Side-chain swaps in an antibody Fv against a PhoU domain-containing protein

The target is a PhoU domain-containing protein from a Synergistaceae bacterium, possibly just one domain of it. The site is almost entirely helical, and combines a nonpolar patch of leucine, isoleucine, valine and proline with a charged stretch rich in arginines and acids.

Target sequence: MNGVGDIERIGDHAQNLIELYDYKRENGVVFSPLARGEFEDMFRTVERAVCLSLESFAEEDPAKAHEVIDVLEEEIDSKEQSMRKSHIERLNHGECNPQSGVIFIDILSNMERIGDHAHNFAFIALDIAKLHA

Starting Fv: VH: EVQLQQSGAELARPGASVKLSCKASGYNFDLQIMQWVKQRPGQGLEWIGAINPVLDIRRYIQNFKGKATLTADKSSSTAYMQLSSLASEDSAVYYCARIDLASKRYGMDYWGQGTSVTVSS VL: DIVMTQSPASLSMAIGEKVTIRCITSTDIANEINWYQQKPGEPPKLLISEARYLQPGVPSRFSSSGYGTDFVFTIENMLSEDVADYYCLQDFSDDKTFGGGTKLEIK

Modelled complex:
Amino acid sequence: MNGVGDIERIGDHAQNLIELYDYKRENGVVFSPLARGEFEDMFRTVERAVCLSLESFAEEDPAKAHEVIDVLEEEIDSKEQSMRKSHIERLNHGECNPQSGVIFIDILSNMERIGDHAHNFAFIALDIAKLHA
Amino acid sequence: EVQLQQSGAELARPGASVKLSCKASGYNFDLQIMQWVKQRPGQGLEWIGAINPVLDIRRYIQNFKGKATLTADKSSSTAYMQLSSLASEDSAVYYCARIDLASKRYGMDYWGQGTSVTVSS
Amino acid sequence: DIVMTQSPASLSMAIGEKVTIRCITSTDIANEINWYQQKPGEPPKLLISEARYLQPGVPSRFSSSGYGTDFVFTIENMLSEDVADYYCLQDFSDDKTFGGGTKLEIK
């Protein structure tokens, strides 16, 4: 077990996010200020999870791995669940444009997947640190 | 309740084309990414491709590029797959299946009953 | 394409025995594997996603483990209703691929 798959998927999901934002711009899809704020907050949390997971591996630092596993994963999960639930309800009730709604959900899913892979990588970093101890 | 109702069996000659349909009900079609899977008699499952009907995005595995064409009609909640230049190896059961964008974890959780295509030589 | 090598191709087990099915991948797919059950004359049914999450209504005697390239699917205490074909599927790449399948029968 070496985490190469998790790093590759993080890259794949990041590429998907770029393509979704390009699609959004090309089609004139604009998110509300509330939605933009939620995604900015989610992105910062996900970015921190990725950075700490990589640092925990490179530095063999269990504290950074535990922050990803015990704090950031829960935060990402909570944000994702809340945003997904409320947005799906609006889409199902016809309260938002279907194109905007599907793009919103796709972006959210890709961010959550990046978080999942950062979490998996942090566990690998912990396991390696234990083997070297 | 999500249901995927597929069109009836097809009998075709070599070189012909067939168009299979998959009608979704019981859920918001805009939240579903429709998948297509092939299964030859006594053989395993083979993923063909997928269509996102809202974003009008299609993906095909290499072996089916040029063979399969995926479309969707949102007004009827129906996905379609056209198979062209039929040959004996295209004789199979073809399934549609959905991936639900509302689900946290993606998987093909609902499947149609399958459509049998027979290409007579 | 990511190659999924599933073994065994067929397996005969007695009621109550433990069933083990293995899937080996040509490249590291992390935990991005799903498991499907297909009974005769029926479409496949999703049992497990992302190597460990049971779908709603799937009994706890079904489980999966593994990471990277080596994955195992397990049925504890086989029942007669578990007679089916089983398939692994990688969802790591956008081009999904299935394993060759395992036919599970009662001894």
């Amino acid at each position: 077990m070496n985490g190469v798959g998790d790093i590759e998927r993080i890259g794949d999901h990041a590429q998907n996010l770029i393509e979704l934002y390009d699609y959004k711009r090309e089609n004139g899809v604009v998110f509300s200020p509330l939605a933009r704020g939620e995604f900015e907050d989610m992105f910062r949390t996900v970015e921190r999870a990725v950075c700490l997971s990589l640092e925990s591996f490179a530095e063999e630092d269990p504290a950074k791995a535990h922050e990803v596993i015990d704090v950031l994963e829960e935060e990402i999960d909570s944000k994702e669940q809340s945003m997904r639930k409320s947005h799906i309800e609006r889409l199902n009730h016809g309260e938002c444009n279907p194109q905007s709604g599907v793009i919103f959900i796709d972006i959210l899913s890709n961010m959550e997947r990046i978080g999942d892979h950062a979490h998996n990588f942090a566990f690998i970093a912990l396991d390696i640190a234990k083997l070297h101890a | 309740e999500v249901q995927l109702q597929q069109s009836g069996a097809e009998l075709a000659r070599p070189g012909a084309s067939v168009k299979l349909s998959c009608k979704a009900s019981g859920y918001n079609f805009d939240l579903q990414i429709m998948q297509w899977v092939k299964q030859r008699p006594g053989q395993g499952l083979e993923w063909i491709g997928a269509i996102n009907p809202v974003l009008d995005i299609r993906r095909y595995i290499q072996n089916f590029k040029g063979k399969a064409t995926l479309t969707a009609d949102k007004s009827s909640s129906t996905a379609y797959m056209q198979l062209s230049s039929l040959a004996s190896e295209d004789s199979a059961v073809y399934y549609c299946a959905r991936i639900d964008l509302a689900s946290k974890r993606y998987g093909m959780d609902y499947w149609g009953q399958g459509t049998s295509v027979t290409v007579s030589s | 394409d990511i190659v999924m090598t599933q073994s065994p191709a067929s397996l005969s087990m007695a009621i109550g025995e433990k069933v083990t099915i293995r899937c080996i991948t040509s490249t590291d797919i992390a935990n991005e594997i799903n498991w499907y059950q297909q009974k005769p004359g029926e479409p496949p049914k999703l049992l497990i996603s992302e190597a460990r999450y049971l779908q709603p209504g799937v009994p706890s005697r079904f489980s999966s483990s593994g990471y990277g390239t080596d994955f195992v699917f397990t049925i504890e205490n086989m029942l007669s209703e578990d007679v089916a074909d089983y398939y692994c599927l990688q969802d790591f790449s956008d081009d999904k691929t299935f394993g060759g399948g395992t036919k599970l029968e009662i001894k």

Numbering is sequential along each chain and follows no antibody scheme. Binder residues are marked VH or VL, and unmarked residues belong to the target. All structures and outcomes here are computed predictions, and none has been confirmed by experiment. Each step makes two swaps in the baseline, the best design so far, and is compared with it.

The first step, VH L31->I + VH Y106->L, scores below the baseline. VH L31 in CDR-H1 had rested against I88 and L91, while VH Y106 in CDR-H3 hydrogen-bonded to S109. Isoleucine branches closer to the backbone and leucine lacks a hydroxyl, so either could disturb the fit, but the modelled complex is too uncertain to show how.

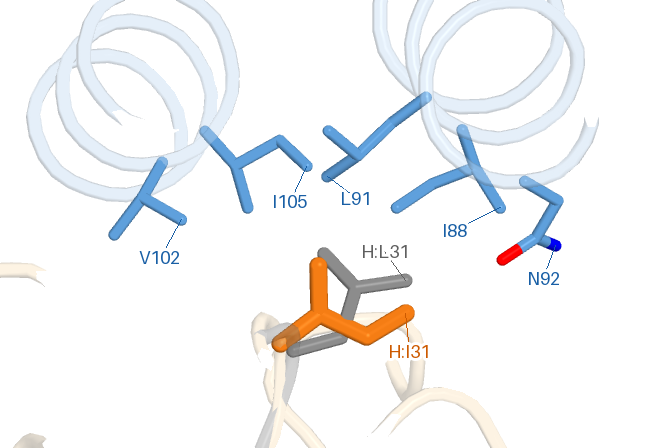
VH L31->I beside I88, L91 and N92, with the old side chain in gray, the new one in orange and target residues in blue. Only one of the repeated predictions is pictured each time, with dashes for its possible hydrogen bonds; a bond that most other predictions lack is treated as absent in the text.

VH L31->M + VH A102->G gives a poorer predicted binder. Both original residues touched I88, the second from CDR-H3. Methionine is more flexible than leucine, and glycine removes a methyl group while loosening the loop. This may weaken the cover over I88, although the model cannot place the variant reliably.

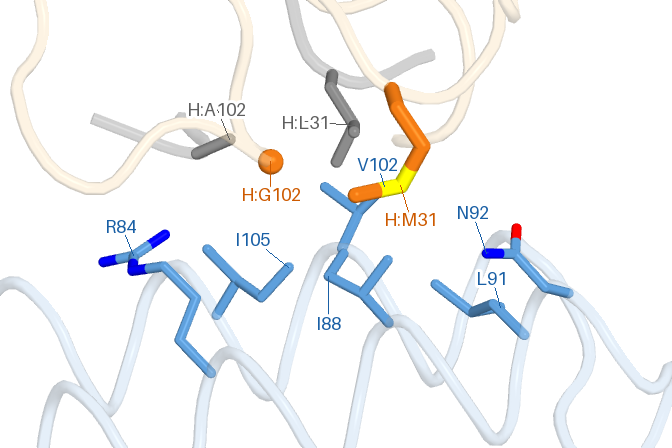
VH L31->M + VH A102->G near R84, I88 and L91.

With VH L55->Y + VL E32->A, the design scores far below the baseline. VH L55 in CDR-H2 had nestled among Y23, V102 and I103, and VL E32 in CDR-L1 had a salt bridge to R9 and a hydrogen bond to H117. Tyrosine may be too bulky, and alanine can make neither polar bond. With no dependable structure, both explanations remain tentative.

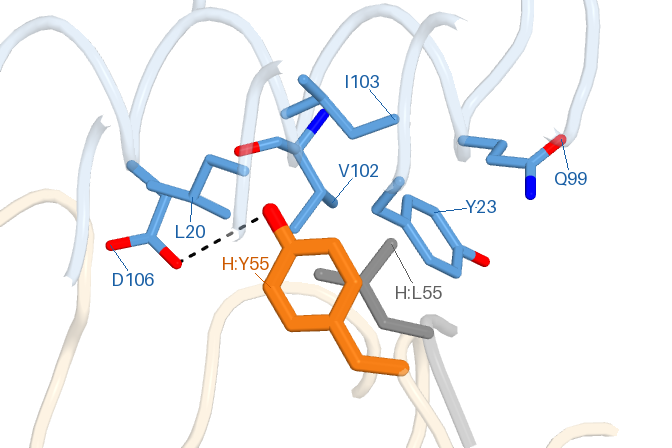
VH L55->Y among Y23, V102 and I103.

VH A102->S + VH Y106->R scores above the baseline and replaces it. VH S102 keeps the contact with I88 and adds a backbone hydrogen bond to R84. VH R106 gives up the tyrosine's bond to S109 and has no consistent partner in this model, but nearby VH K104 gains a salt bridge to E112. The benefit may therefore come from CDR-H3 settling differently as a whole.

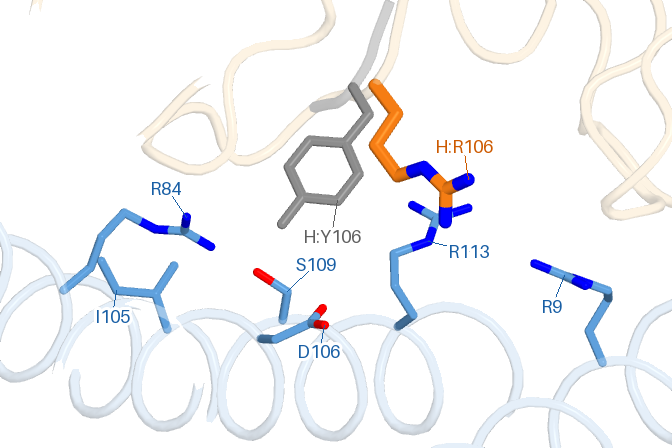
VH Y106->R near D106, S109 and R113.

A poorer predicted binder results from VH D30->E + VH V54->I. VH D30 in CDR-H1 only grazed P98 and V102, whereas the longer glutamate lies against P98. In CDR-H2, VH I54 adds P98 to the valine's contacts with Q99 and V102. The extra contact does not explain the decline, though crowding around the proline might.

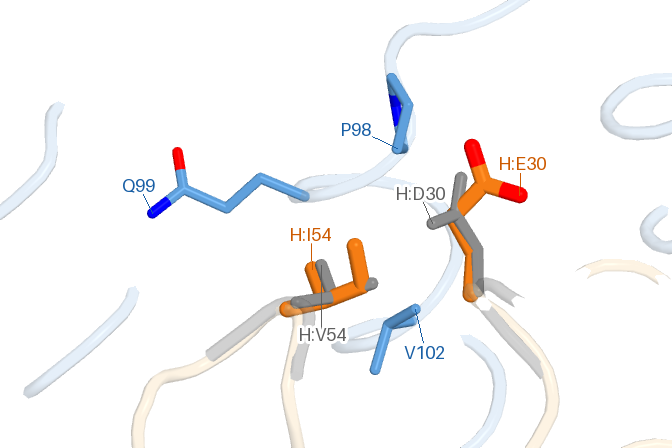
VH V54->I + VH D30->E beside P98, Q99 and V102.

VL F92->A + VL D94->E, both in CDR-L3, makes a better predicted binder and is carried forward. The phenylalanine had touched G5 and R9, with a backbone hydrogen bond to R9; the alanine retains only the packing on R9. VL E94, replacing a residue with no stable partner, approaches the like-charged E19. Elsewhere VL E32 loses its salt bridge to R9, while VL D28 gains a backbone bond to R9, VH V54 reaches P98 and VH I57 reaches Y23. The local changes look unfavorable, so removing the ring may help by letting the Fv reseat.

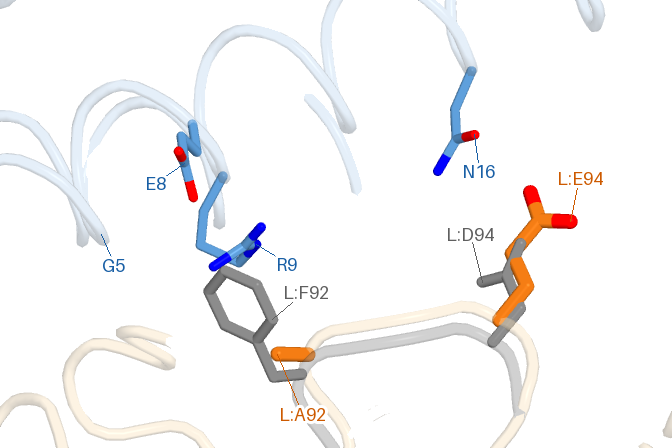
VL F92->A + VL D94->E near G5, E8, R9 and N16.

VH N28->Y + VH K104->I scores far below this baseline. The CDR-H1 asparagine had hydrogen-bonded to N92, and the tyrosine finds no lasting contact. VH K104 had formed salt bridges with D77 and E112, whereas isoleucine merely brushes E80, Q81 and R84. A short hydrocarbon cannot balance those acids, and the two sets of lost polar bonds plausibly explain the drop.

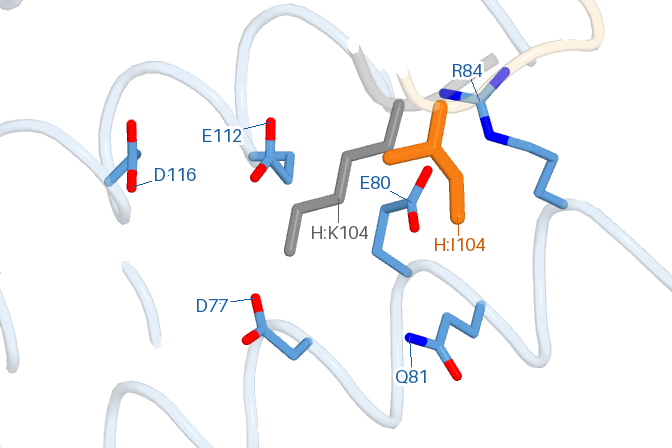
VH K104->I near D77, E80 and E112.

The swaps VL E32->L + VL E50->Y also yield a much poorer predicted binder. In the baseline both glutamates, from CDR-L1 and CDR-L2, pair with R113, and VL E32 also bonds to H117 and lies against R9. The leucine holds none of these contacts and the tyrosine only skims R113. This basic patch seems to need negative charge opposite it.

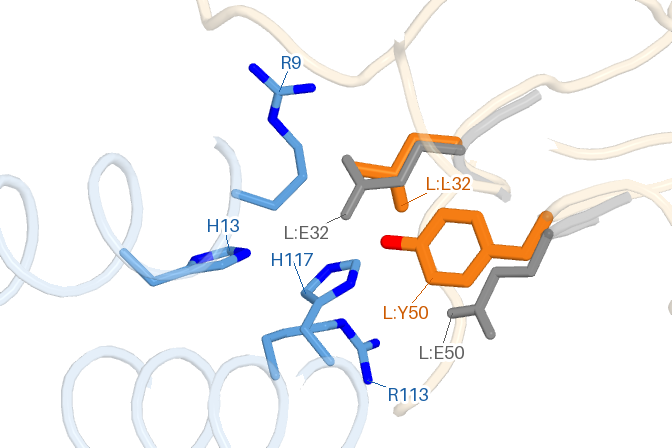
VL E32->L + VL E50->Y facing R9, R113 and H117.

For VH D30->L + VL D28->L, the design scores well below the baseline, by a large margin. VH L30 gains packing on P98. VL L28 in CDR-L1 touches V4 and G5 and keeps its backbone bond to R9, but loses the aspartate's hydrogen bond to the G5 backbone. An acid is well suited to the exposed amides near the start of a helix, which leucine's side chain cannot satisfy, so this loss is a likely contributor.

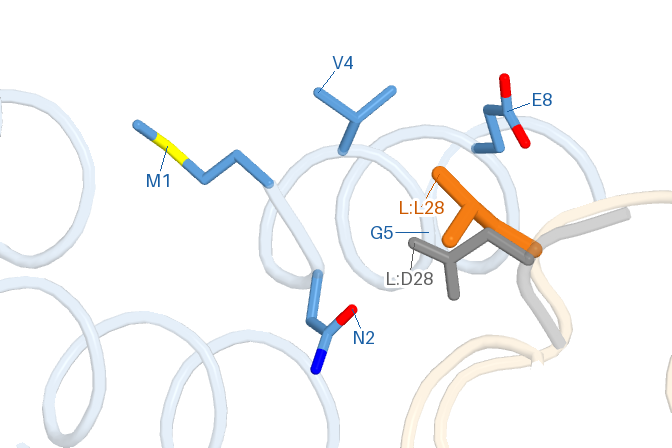
VL D28->L beside V4, G5 and E8.

VH D30->I + VH V54->T scores about level with the baseline, which stays. The isoleucine settles against P98, while the threonine keeps the valine's contacts with P98 and V102 but loses Q99. Threonine is close to valine in shape, so both swaps may be harmless, or a gain may cancel a loss.

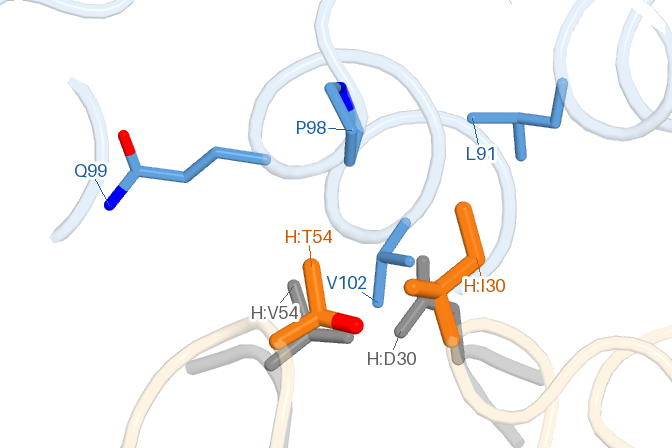
VH V54->T + VH D30->I around L91, P98 and V102.

Predicted binding is essentially unchanged by VH R58->K + VH S103->A. Neither arginine nor lysine at the CDR-H2 position engages the target consistently, and serine and alanine in CDR-H3 both just graze R84. Conservative swaps at the margin have little to disturb.

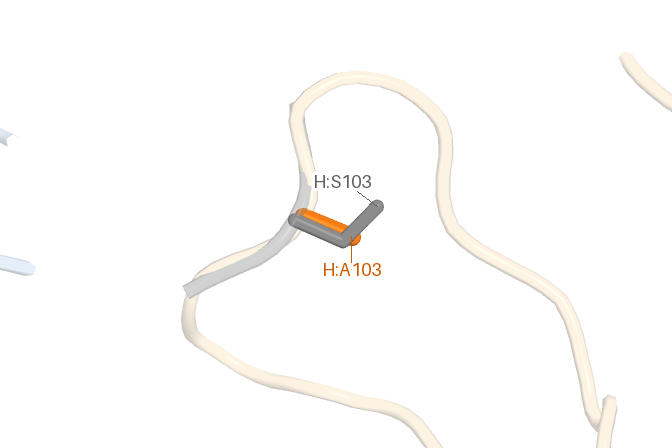
VH S103->A, with no target residue close enough to be drawn.

VH D30->V + VH K104->E is a poorer predicted binder than the baseline. The valine picks up a contact with L91, but the charge reversal removes the salt bridges to D77 and E112 and puts a carboxylate near E80. Repulsion in this acidic area probably outweighs the added packing.

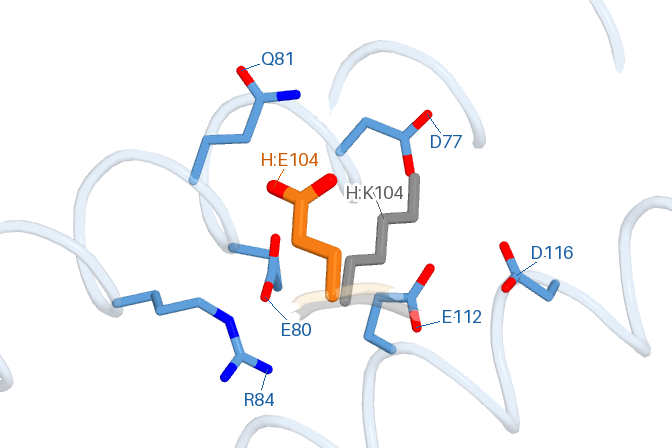
VH K104->E among D77, E80 and E112.

Next, VH L55->V + VL N31->G scores far below the baseline. The valine preserves the backbone bond to Y23 and the packing on Y23, V102 and I103, losing only Q99. In CDR-L1, glycine gives up the asparagine's faint contacts with H117 and N120. These small losses hardly account for so large a fall; a looser fit or a more mobile loop may contribute.

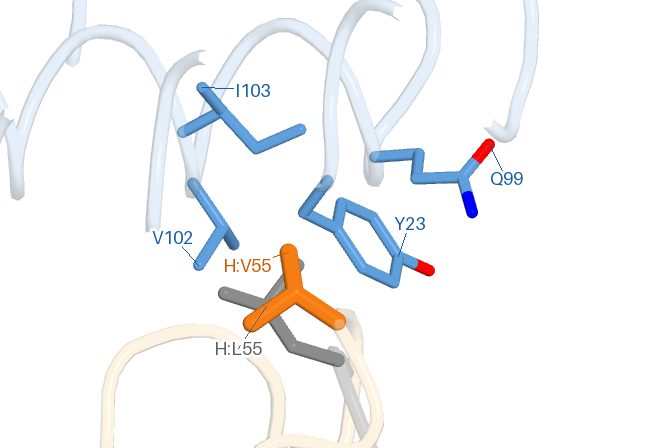
VH L55->V beside Y23, Q99, V102 and I103.

VH I57->T + VH K104->E scores below the baseline. The CDR-H2 isoleucine had leaned on Y23, which the smaller, polar threonine scarcely reaches. VH E104 again loses both salt bridges and sits near E80. A decline with two different partner swaps points toward the charge reversal, although it is never tested alone.

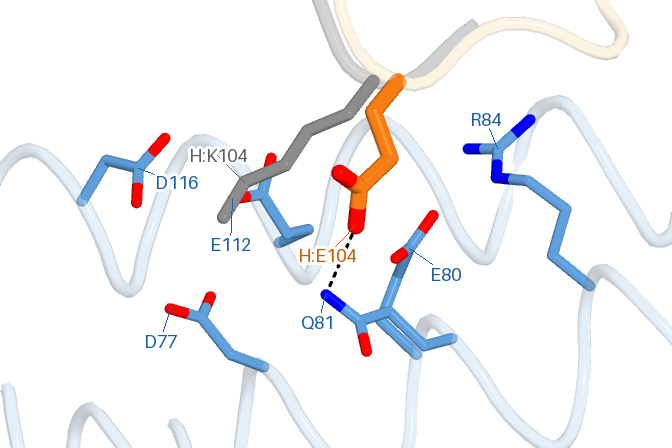
VH K104->E near D77, E80, R84 and E112.

VH D30->I + VH G107->L produces a much better predicted binder and becomes the baseline. VH I30 lays a nonpolar side chain on P98, which the aspartate barely reached, and neighboring VH L31 regains contact with I88. Neither glycine nor leucine at VH position 107, in CDR-H3, has a steady target contact. Since the same isoleucine brought no net gain alongside VH V54->T, the leucine may matter, perhaps by bracing the loop, but neither swap is isolated.

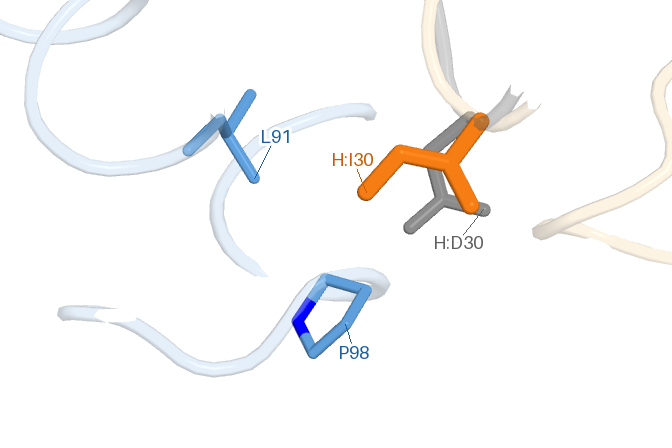
VH D30->I next to L91 and P98.

Against this baseline, VH L31->K + VL A92->N scores far below. The lysine keeps L91 and hydrogen-bonds to N92, but loses I88. The asparagine still lies against R9, with a side-chain hydrogen bond in place of the alanine's backbone one. A charge on the nonpolar patch may cost more than the new bonds return.

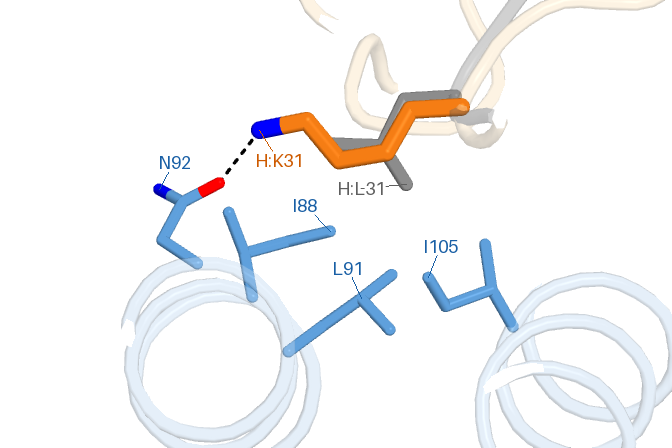
VH L31->K beside I88, L91 and N92.

VH L31->K + VL E32->D is likewise a far poorer predicted binder. The lysine again trades I88 for N92, and this time VH N28 loses its own bond to N92. The aspartate keeps the salt bridge to R113 but no longer reaches R9 or H117, suggesting that length matters here as well as charge.

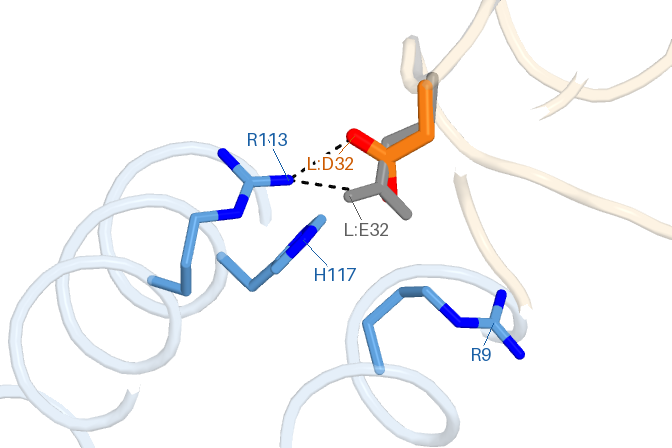
VL E32->D facing R9, R113 and H117.

The best design overall carries VH D30->I + VH A102->S + VH Y106->R + VH G107->L + VL F92->A + VL D94->E. It scores far above the starting Fv, and its interface is predicted with confidence. In this model VH R106 forms a salt bridge with D106 and a hydrogen bond to S109, and VL E94 bonds to N16, contacts that were absent when those swaps first appeared.

Final Fv: VH: EVQLQQSGAELARPGASVKLSCKASGYNFILQIMQWVKQRPGQGLEWIGAINPVLDIRRYIQNFKGKATLTADKSSSTAYMQLSSLASEDSAVYYCARIDLSSKRRLMDYWGQGTSVTVSS VL: DIVMTQSPASLSMAIGEKVTIRCITSTDIANEINWYQQKPGEPPKLLISEARYLQPGVPSRFSSSGYGTDFVFTIENMLSEDVADYYCLQDASEDKTFGGGTKLEIK

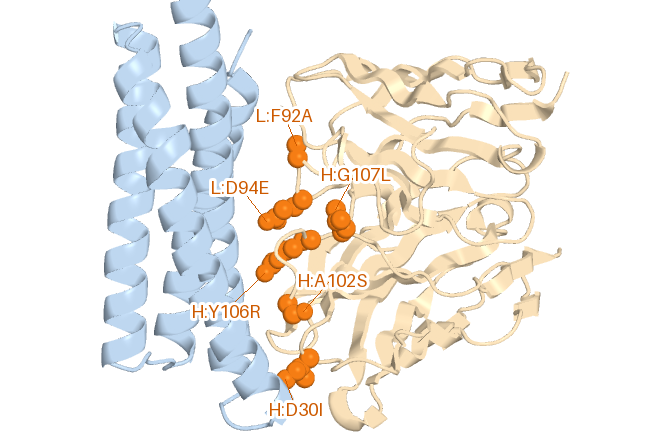
The whole final complex, with the target in pale blue, the binder in pale orange and side chains that differ from the start as orange spheres.

With the caveat that swaps always came in pairs, the predictions favor aliphatic side chains over the target's nonpolar surface: VH L31 on I88 and L91, VH I30 on P98, and VH V54, VH L55 and VH I57 across P98, V102, I103 and Y23. Shape appears to matter, since even other nonpolar residues at VH positions 31 and 55 occur only in poorer designs.

On the polar surface they favor matched charges and hydrogen bonds: VH K104 between D77 and E112, VH R106 at D106, VL E32 and VL E50 at R113, VL D28 at the G5 backbone and VH N28 at N92. The best model also has small residues at VH position 102 and VL position 92, and leucine at VH position 107. The predictions argue against a charge at VH position 31, an acidic or nonpolar residue at VH position 104, shortening VL E32, and trading the light chain's interface acids for hydrophobic groups.